Engineer: The target is a bacterial short subunit dehydrogenase: MNRLNEKVALVMGAGRGIGRATAKLFASEGAKVAVLSRTQTQIDAVVSEIAAAGGTAIGIRCDISEAEQILSAVDKVVTTWGAIDILVNNALDSSVVFSTVGLLPVSMTPC

The starting nanobody, numbered sequentially along its chain, is: QVQLQESGGGLVQPGGSLRLSCAASGTDVSLNNMGWYRQAPGKERELVASIFRGVIILYAESVEGRFTISRDNVKNTLYLQMNSLKPEDTAMYYCRDYDTKSWGQGTQVTVSS

Analyst: Every structure and outcome here comes from computational prediction, with nothing measured in an assay.

Engineer: What does phenylalanine in place of the binder's Leu58, in CDR2, do?

Analyst: It is predicted to destabilize the complex. Leucine rests against the target's Ala67, Ile70 and Phe98, while the candidate has no reliable binding pose. The rigid ring may fit poorly in that space.

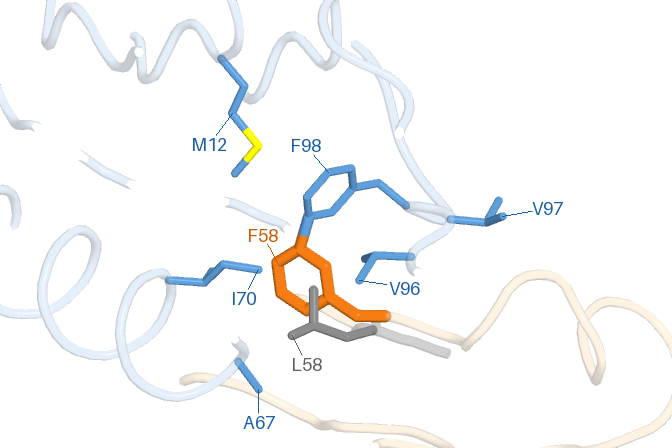
Phenylalanine (orange) in place of Leu58 (gray), with target residues in blue, including Ala67, Ile70 and Phe98. These views use one predicted model apiece and draw its polar contacts as dashes; the description keeps to bonds found in a majority of the models.

Engineer: And tryptophan in place of Gly54, in the same loop?

Analyst: The prediction is a destabilized complex. Glycine only grazes the target's Val101. With tryptophan the binder's placement becomes uncertain, perhaps because the loop cannot accommodate such bulk.

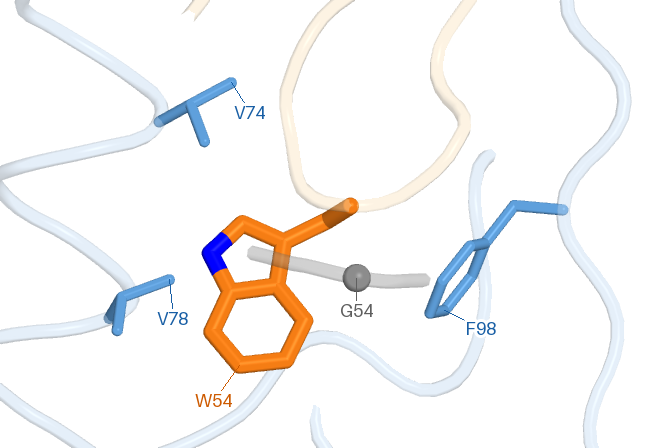
Tryptophan in place of Gly54, near target Val74, Val78 and Phe98.

Engineer: What about tryptophan in place of the neighboring Arg53?

Analyst: That is predicted to destabilize the complex. Arginine lies against the target's Val74 and Val78 and forms a salt bridge with its Asp75. Tryptophan cannot supply that charge, which may be why no dependable pose emerges.

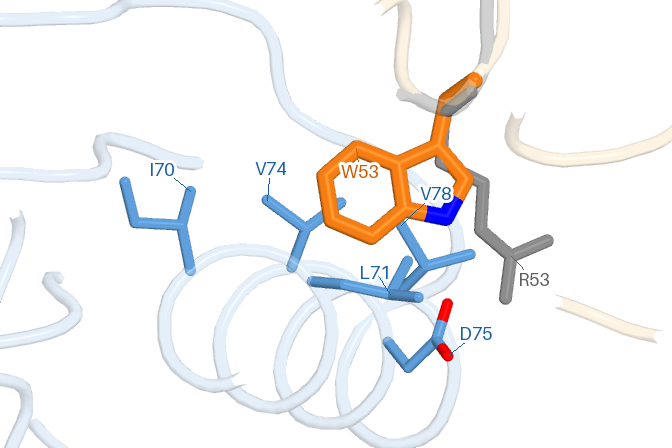
Tryptophan in place of Arg53, overlaid on the parent's pose, with target Val74, Asp75 and Val78.

Engineer: How does alanine in place of the binder's Gly54 fare?

Analyst: Predicted stability is essentially unchanged. Alanine brushes the target's Val101 just as glycine does, so a methyl group seems tolerated without adding anything. The parent sequence keeps glycine.

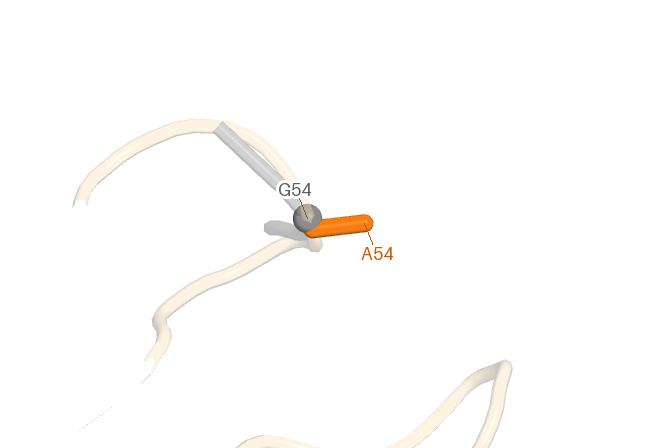
Alanine in place of Gly54, with no target residue near enough to draw.

Engineer: Suppose CDR2 has isoleucine in place of Ser50?

Analyst: The change is predicted to destabilize the complex. Serine has no consistent contact with the target and the candidate cannot be placed reliably, so the contacts do not explain this result.

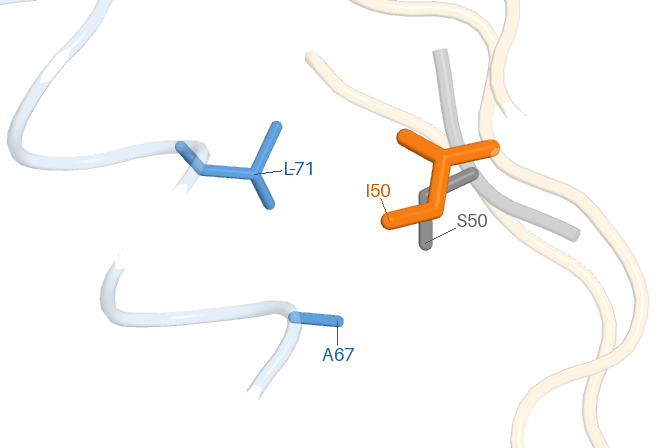
Isoleucine in place of Ser50, with target Ala67 and Leu71.

Engineer: In CDR3, what comes of alanine in place of Tyr98?

Analyst: Destabilization is predicted. The tyrosine leans on Leu71 in the target's helix. Alanine probably cannot reach that far, and the binding arrangement becomes uncertain.

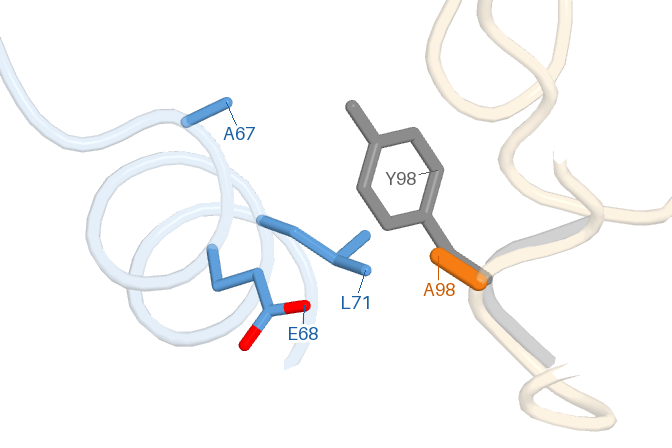
Alanine in place of Tyr98, overlaid on the parent's pose, with target Ala67, Glu68 and Leu71.

Engineer: And tryptophan in place of Phe52, in CDR2?

Analyst: It is expected to destabilize the complex. Phenylalanine covers the target's Ile70 and Leu71, whereas tryptophan yields no trustworthy pose. The larger ring may crowd this hydrophobic face of the helix.

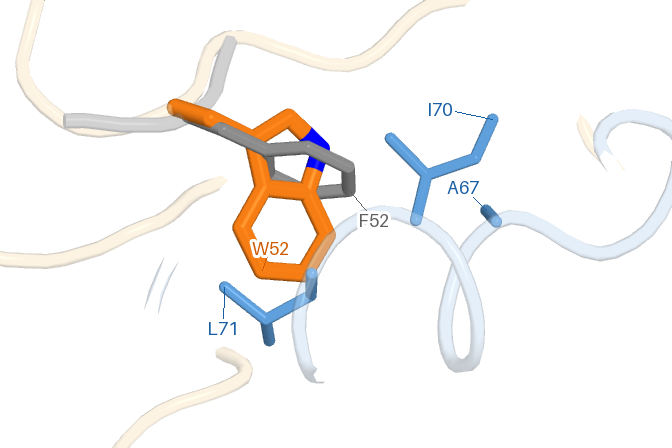
Tryptophan in place of Phe52, overlaid on the parent's pose, with target Ala67, Ile70 and Leu71.

Engineer: What happens with phenylalanine in place of CDR2's Ile56?

Analyst: The modelled complex is destabilized. Isoleucine nestles against the target's Val74 and Phe98. Phenylalanine is also hydrophobic, yet leaves the pose unresolved, suggesting that shape matters here.

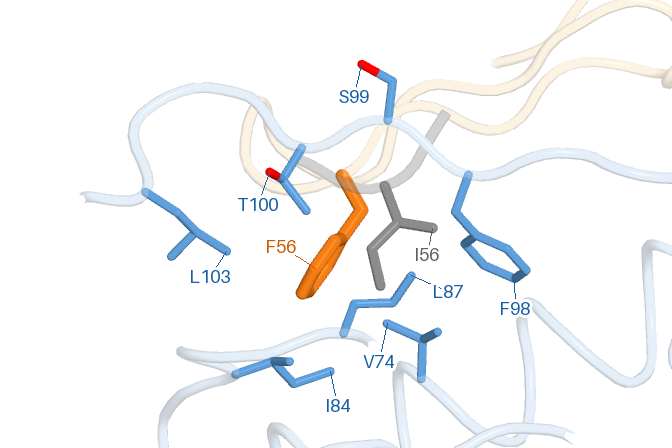
Phenylalanine in place of Ile56, near target Val74, Leu87 and Phe98.

Engineer: How about valine in place of the binder's Tyr98?

Analyst: Valine is predicted to destabilize the complex, and it gives no reliable pose. A short, branched side chain seems a poor substitute for the ring against the target's Leu71.

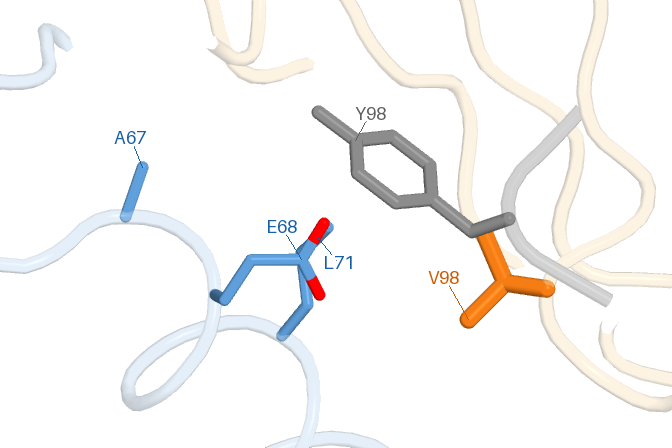
Valine in place of Tyr98, with target Ala67, Glu68 and Leu71.

Engineer: And lysine in place of that same Tyr98?

Analyst: This too is predicted to destabilize the complex. The target's acidic Glu68 and Asp75 are nearby, but the placement is too uncertain to support a new salt bridge. As with alanine and valine, the likely cost is losing the ring on the target's Leu71.

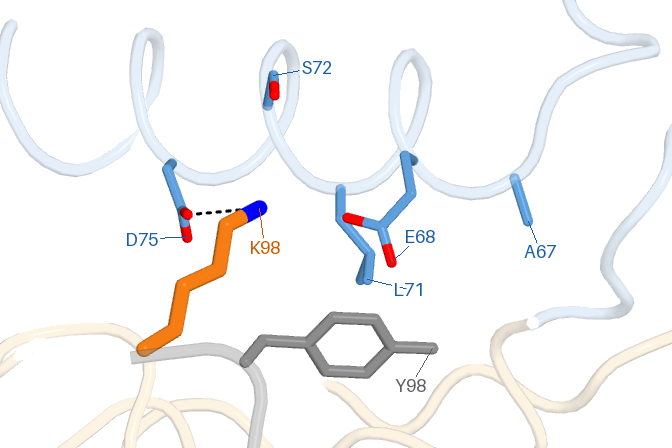
Lysine in place of Tyr98, near target Glu68, Leu71 and Asp75.

Engineer: What if the binder has lysine in place of Arg53 and glutamate in place of Gly54?

Analyst: Together they are predicted to destabilize the complex, leaving its arrangement in doubt. Lysine may not reproduce arginine's bridge to the target's Asp75, or glutamate may be repelled by that aspartate. The pair does not separate these possibilities.

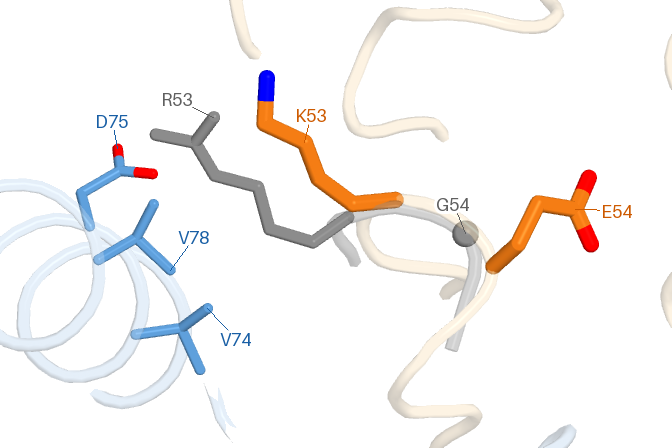
Lysine in place of Arg53 and glutamate in place of Gly54, overlaid on the parent's pose, with target Val74, Asp75 and Val78.

Engineer: What does phenylalanine in place of CDR2's Val55 do?

Analyst: It leaves predicted stability about level. The backbone hydrogen bond to the target's Val101 persists, as does contact with its Leu103, but packing against Val101 drops away. The starting nanobody remains the parent sequence.

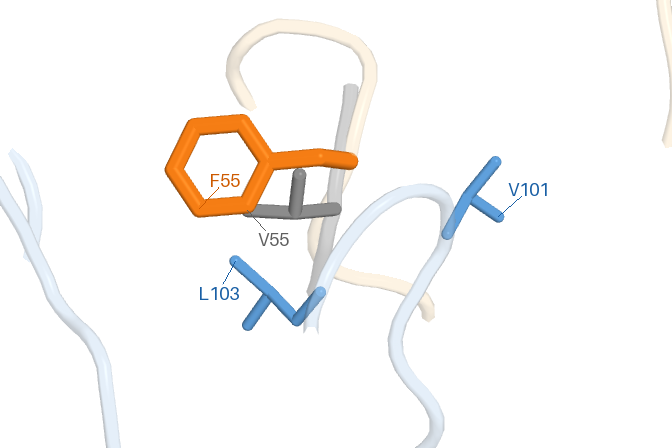
Phenylalanine in place of Val55, with target Val101 and Leu103.

Engineer: And tryptophan in place of Val55 with leucine in place of Tyr59, both in CDR2?

Analyst: This candidate is predicted to stabilize the complex and becomes the parent sequence. Tryptophan keeps contact with the target's Leu103 and trades packing on Val101 for Ile84 and Thr100. Both positions retain their backbone hydrogen bonds, to target Val101 and Val97 respectively, while the binder's Ile57 stops packing against target Ser99. The broad indole ring may help, but neither change is seen alone, so neither can take the credit.

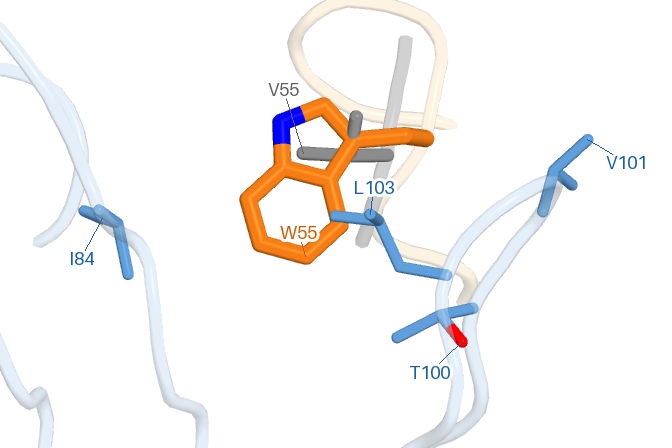
Tryptophan in place of Val55, with target Ile84, Thr100, Val101 and Leu103.

Engineer: On that parent sequence, how does leucine in place of Phe52 fare?

Analyst: It is predicted to destabilize the complex, so phenylalanine stays. Both touch the target's Ala67, Ile70 and Leu71, but other contacts shift. Notably, the binder's Arg53 leaves target Val74 and Val78 for Leu71, and framework Leu47 loses target Ala67. Despite some gains elsewhere, the smaller side chain may seat the binder less well on the helix.

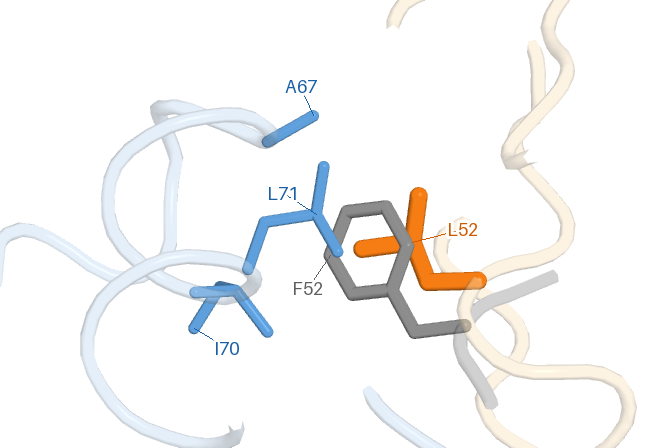
Leucine in place of Phe52, with target Ala67, Ile70 and Leu71.

Engineer: What about methionine in place of the binder's Ile56?

Analyst: The change is predicted to stabilize the complex and is carried forward. In the parent sequence, isoleucine touches the target's Val74 and Leu87. Methionine keeps both and adds Ile70 and Phe98, while the binder's Tyr98 gains target Ala67. A flexible, unbranched chain plausibly follows this hydrophobic recess better than isoleucine or the earlier phenylalanine.

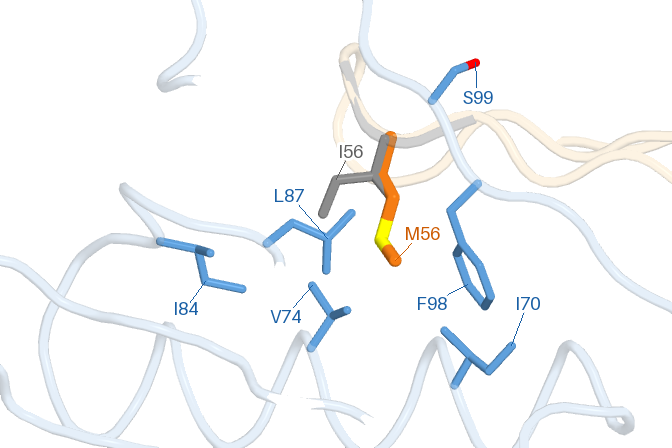
Methionine in place of Ile56, near target Ile70, Val74, Leu87 and Phe98.

Engineer: And methionine in place of the binder's Leu58?

Analyst: That is predicted to stabilize the complex greatly, and it joins the parent sequence. Methionine preserves leucine's contacts with the target's Ala67, Ile70, Val96 and Phe98 and extends to Ser65. The binder's Leu59 also settles against target Val97. Reach and flexibility may explain why methionine suits a site where phenylalanine does not.

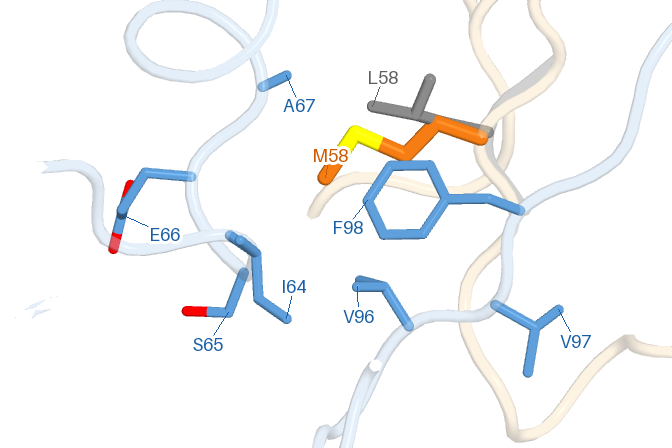
Methionine in place of Leu58, near target Ser65, Ala67, Val96 and Phe98.

Engineer: Between those methionines, what does histidine in place of Ile57 do?

Analyst: A large destabilization is predicted, so isoleucine stays. Histidine keeps the backbone hydrogen bond to the target's Ser99 and the contact with its Val101. However, the binder's Met56 loses target Ile70, and Leu59 no longer packs against target Val97. Beta-branched isoleucine favors an extended backbone, so it may hold its neighbors in position.

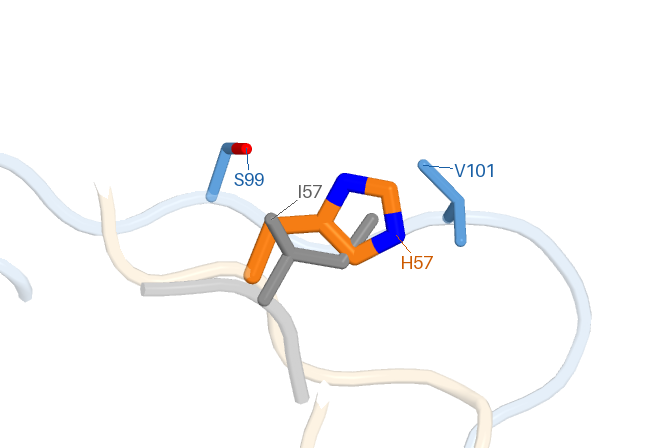
Histidine in place of Ile57, with target Ser99 and Val101.

Engineer: What of lysine in place of Asn33, in CDR1, with isoleucine in place of Arg53, in CDR2?

Analyst: The pair is predicted to destabilize the complex severely and is not kept. Asparagine touches the target's Leu71, and arginine meets its Val74, Val78 and Asp75. The candidate has no dependable pose. Isoleucine cannot form the salt bridge and lysine may sit badly beside Leu71, but their separate effects are unknown.

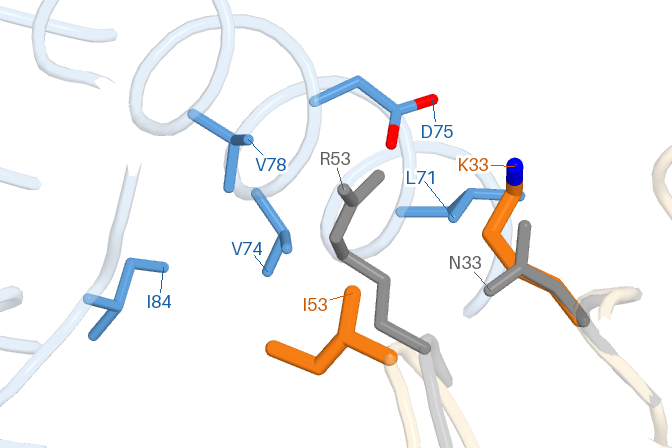
Lysine in place of Asn33 and isoleucine in place of Arg53, overlaid on the parent's pose, with target Leu71, Val74, Asp75 and Val78.

Engineer: Which design comes out best overall?

Analyst: The one carrying Trp55, Met56, Met58 and Leu59, whose complex is predicted to be far more stable than the starting one: QVQLQESGGGLVQPGGSLRLSCAASGTDVSLNNMGWYRQAPGKERELVASIFRGWMIMLAESVEGRFTISRDNVKNTLYLQMNSLKPEDTAMYYCRDYDTKSWGQGTQVTVSS

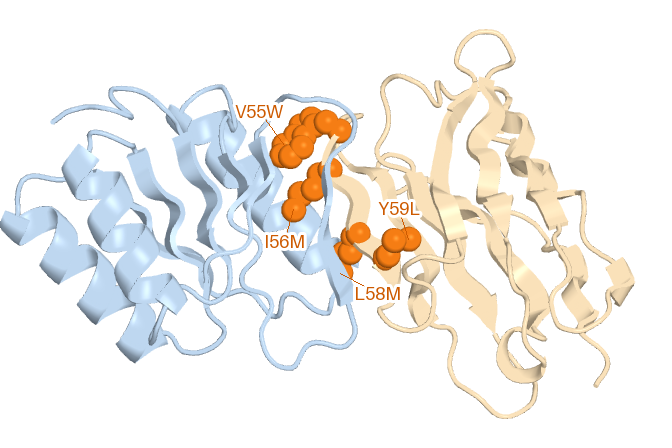
The final complex, with the target pale blue, the binder pale orange and the side chains that differ from the start as orange spheres.

Engineer: So what does this target want from a binder?

Analyst: The predictions favor an extended binder segment running alongside a target strand. Binder positions 55, 57, 59 and 61 make backbone hydrogen bonds to the target's Val101, Ser99, Val97 and Ser95. Along that segment, they favor flexible, hydrophobic methionines at 56 and especially 58, both reaching the target's Ile70 and Phe98. Isoleucine is preferred to histidine at 57, and Trp55 with Leu59 is favored as a pair.

Against the target's helix, they favor keeping the binder's Phe52 and Tyr98 as rings on target Leu71, and Arg53 for its packing and salt bridge to target Asp75. The binder's Arg96 also pairs with target Glu68, though no candidate tests it.

In the binder, the predictions argue against phenylalanine at 56 or 58, tryptophan or leucine at 52, isoleucine at 50, and giving up Arg53 or Tyr98. Position 54 appears best kept small.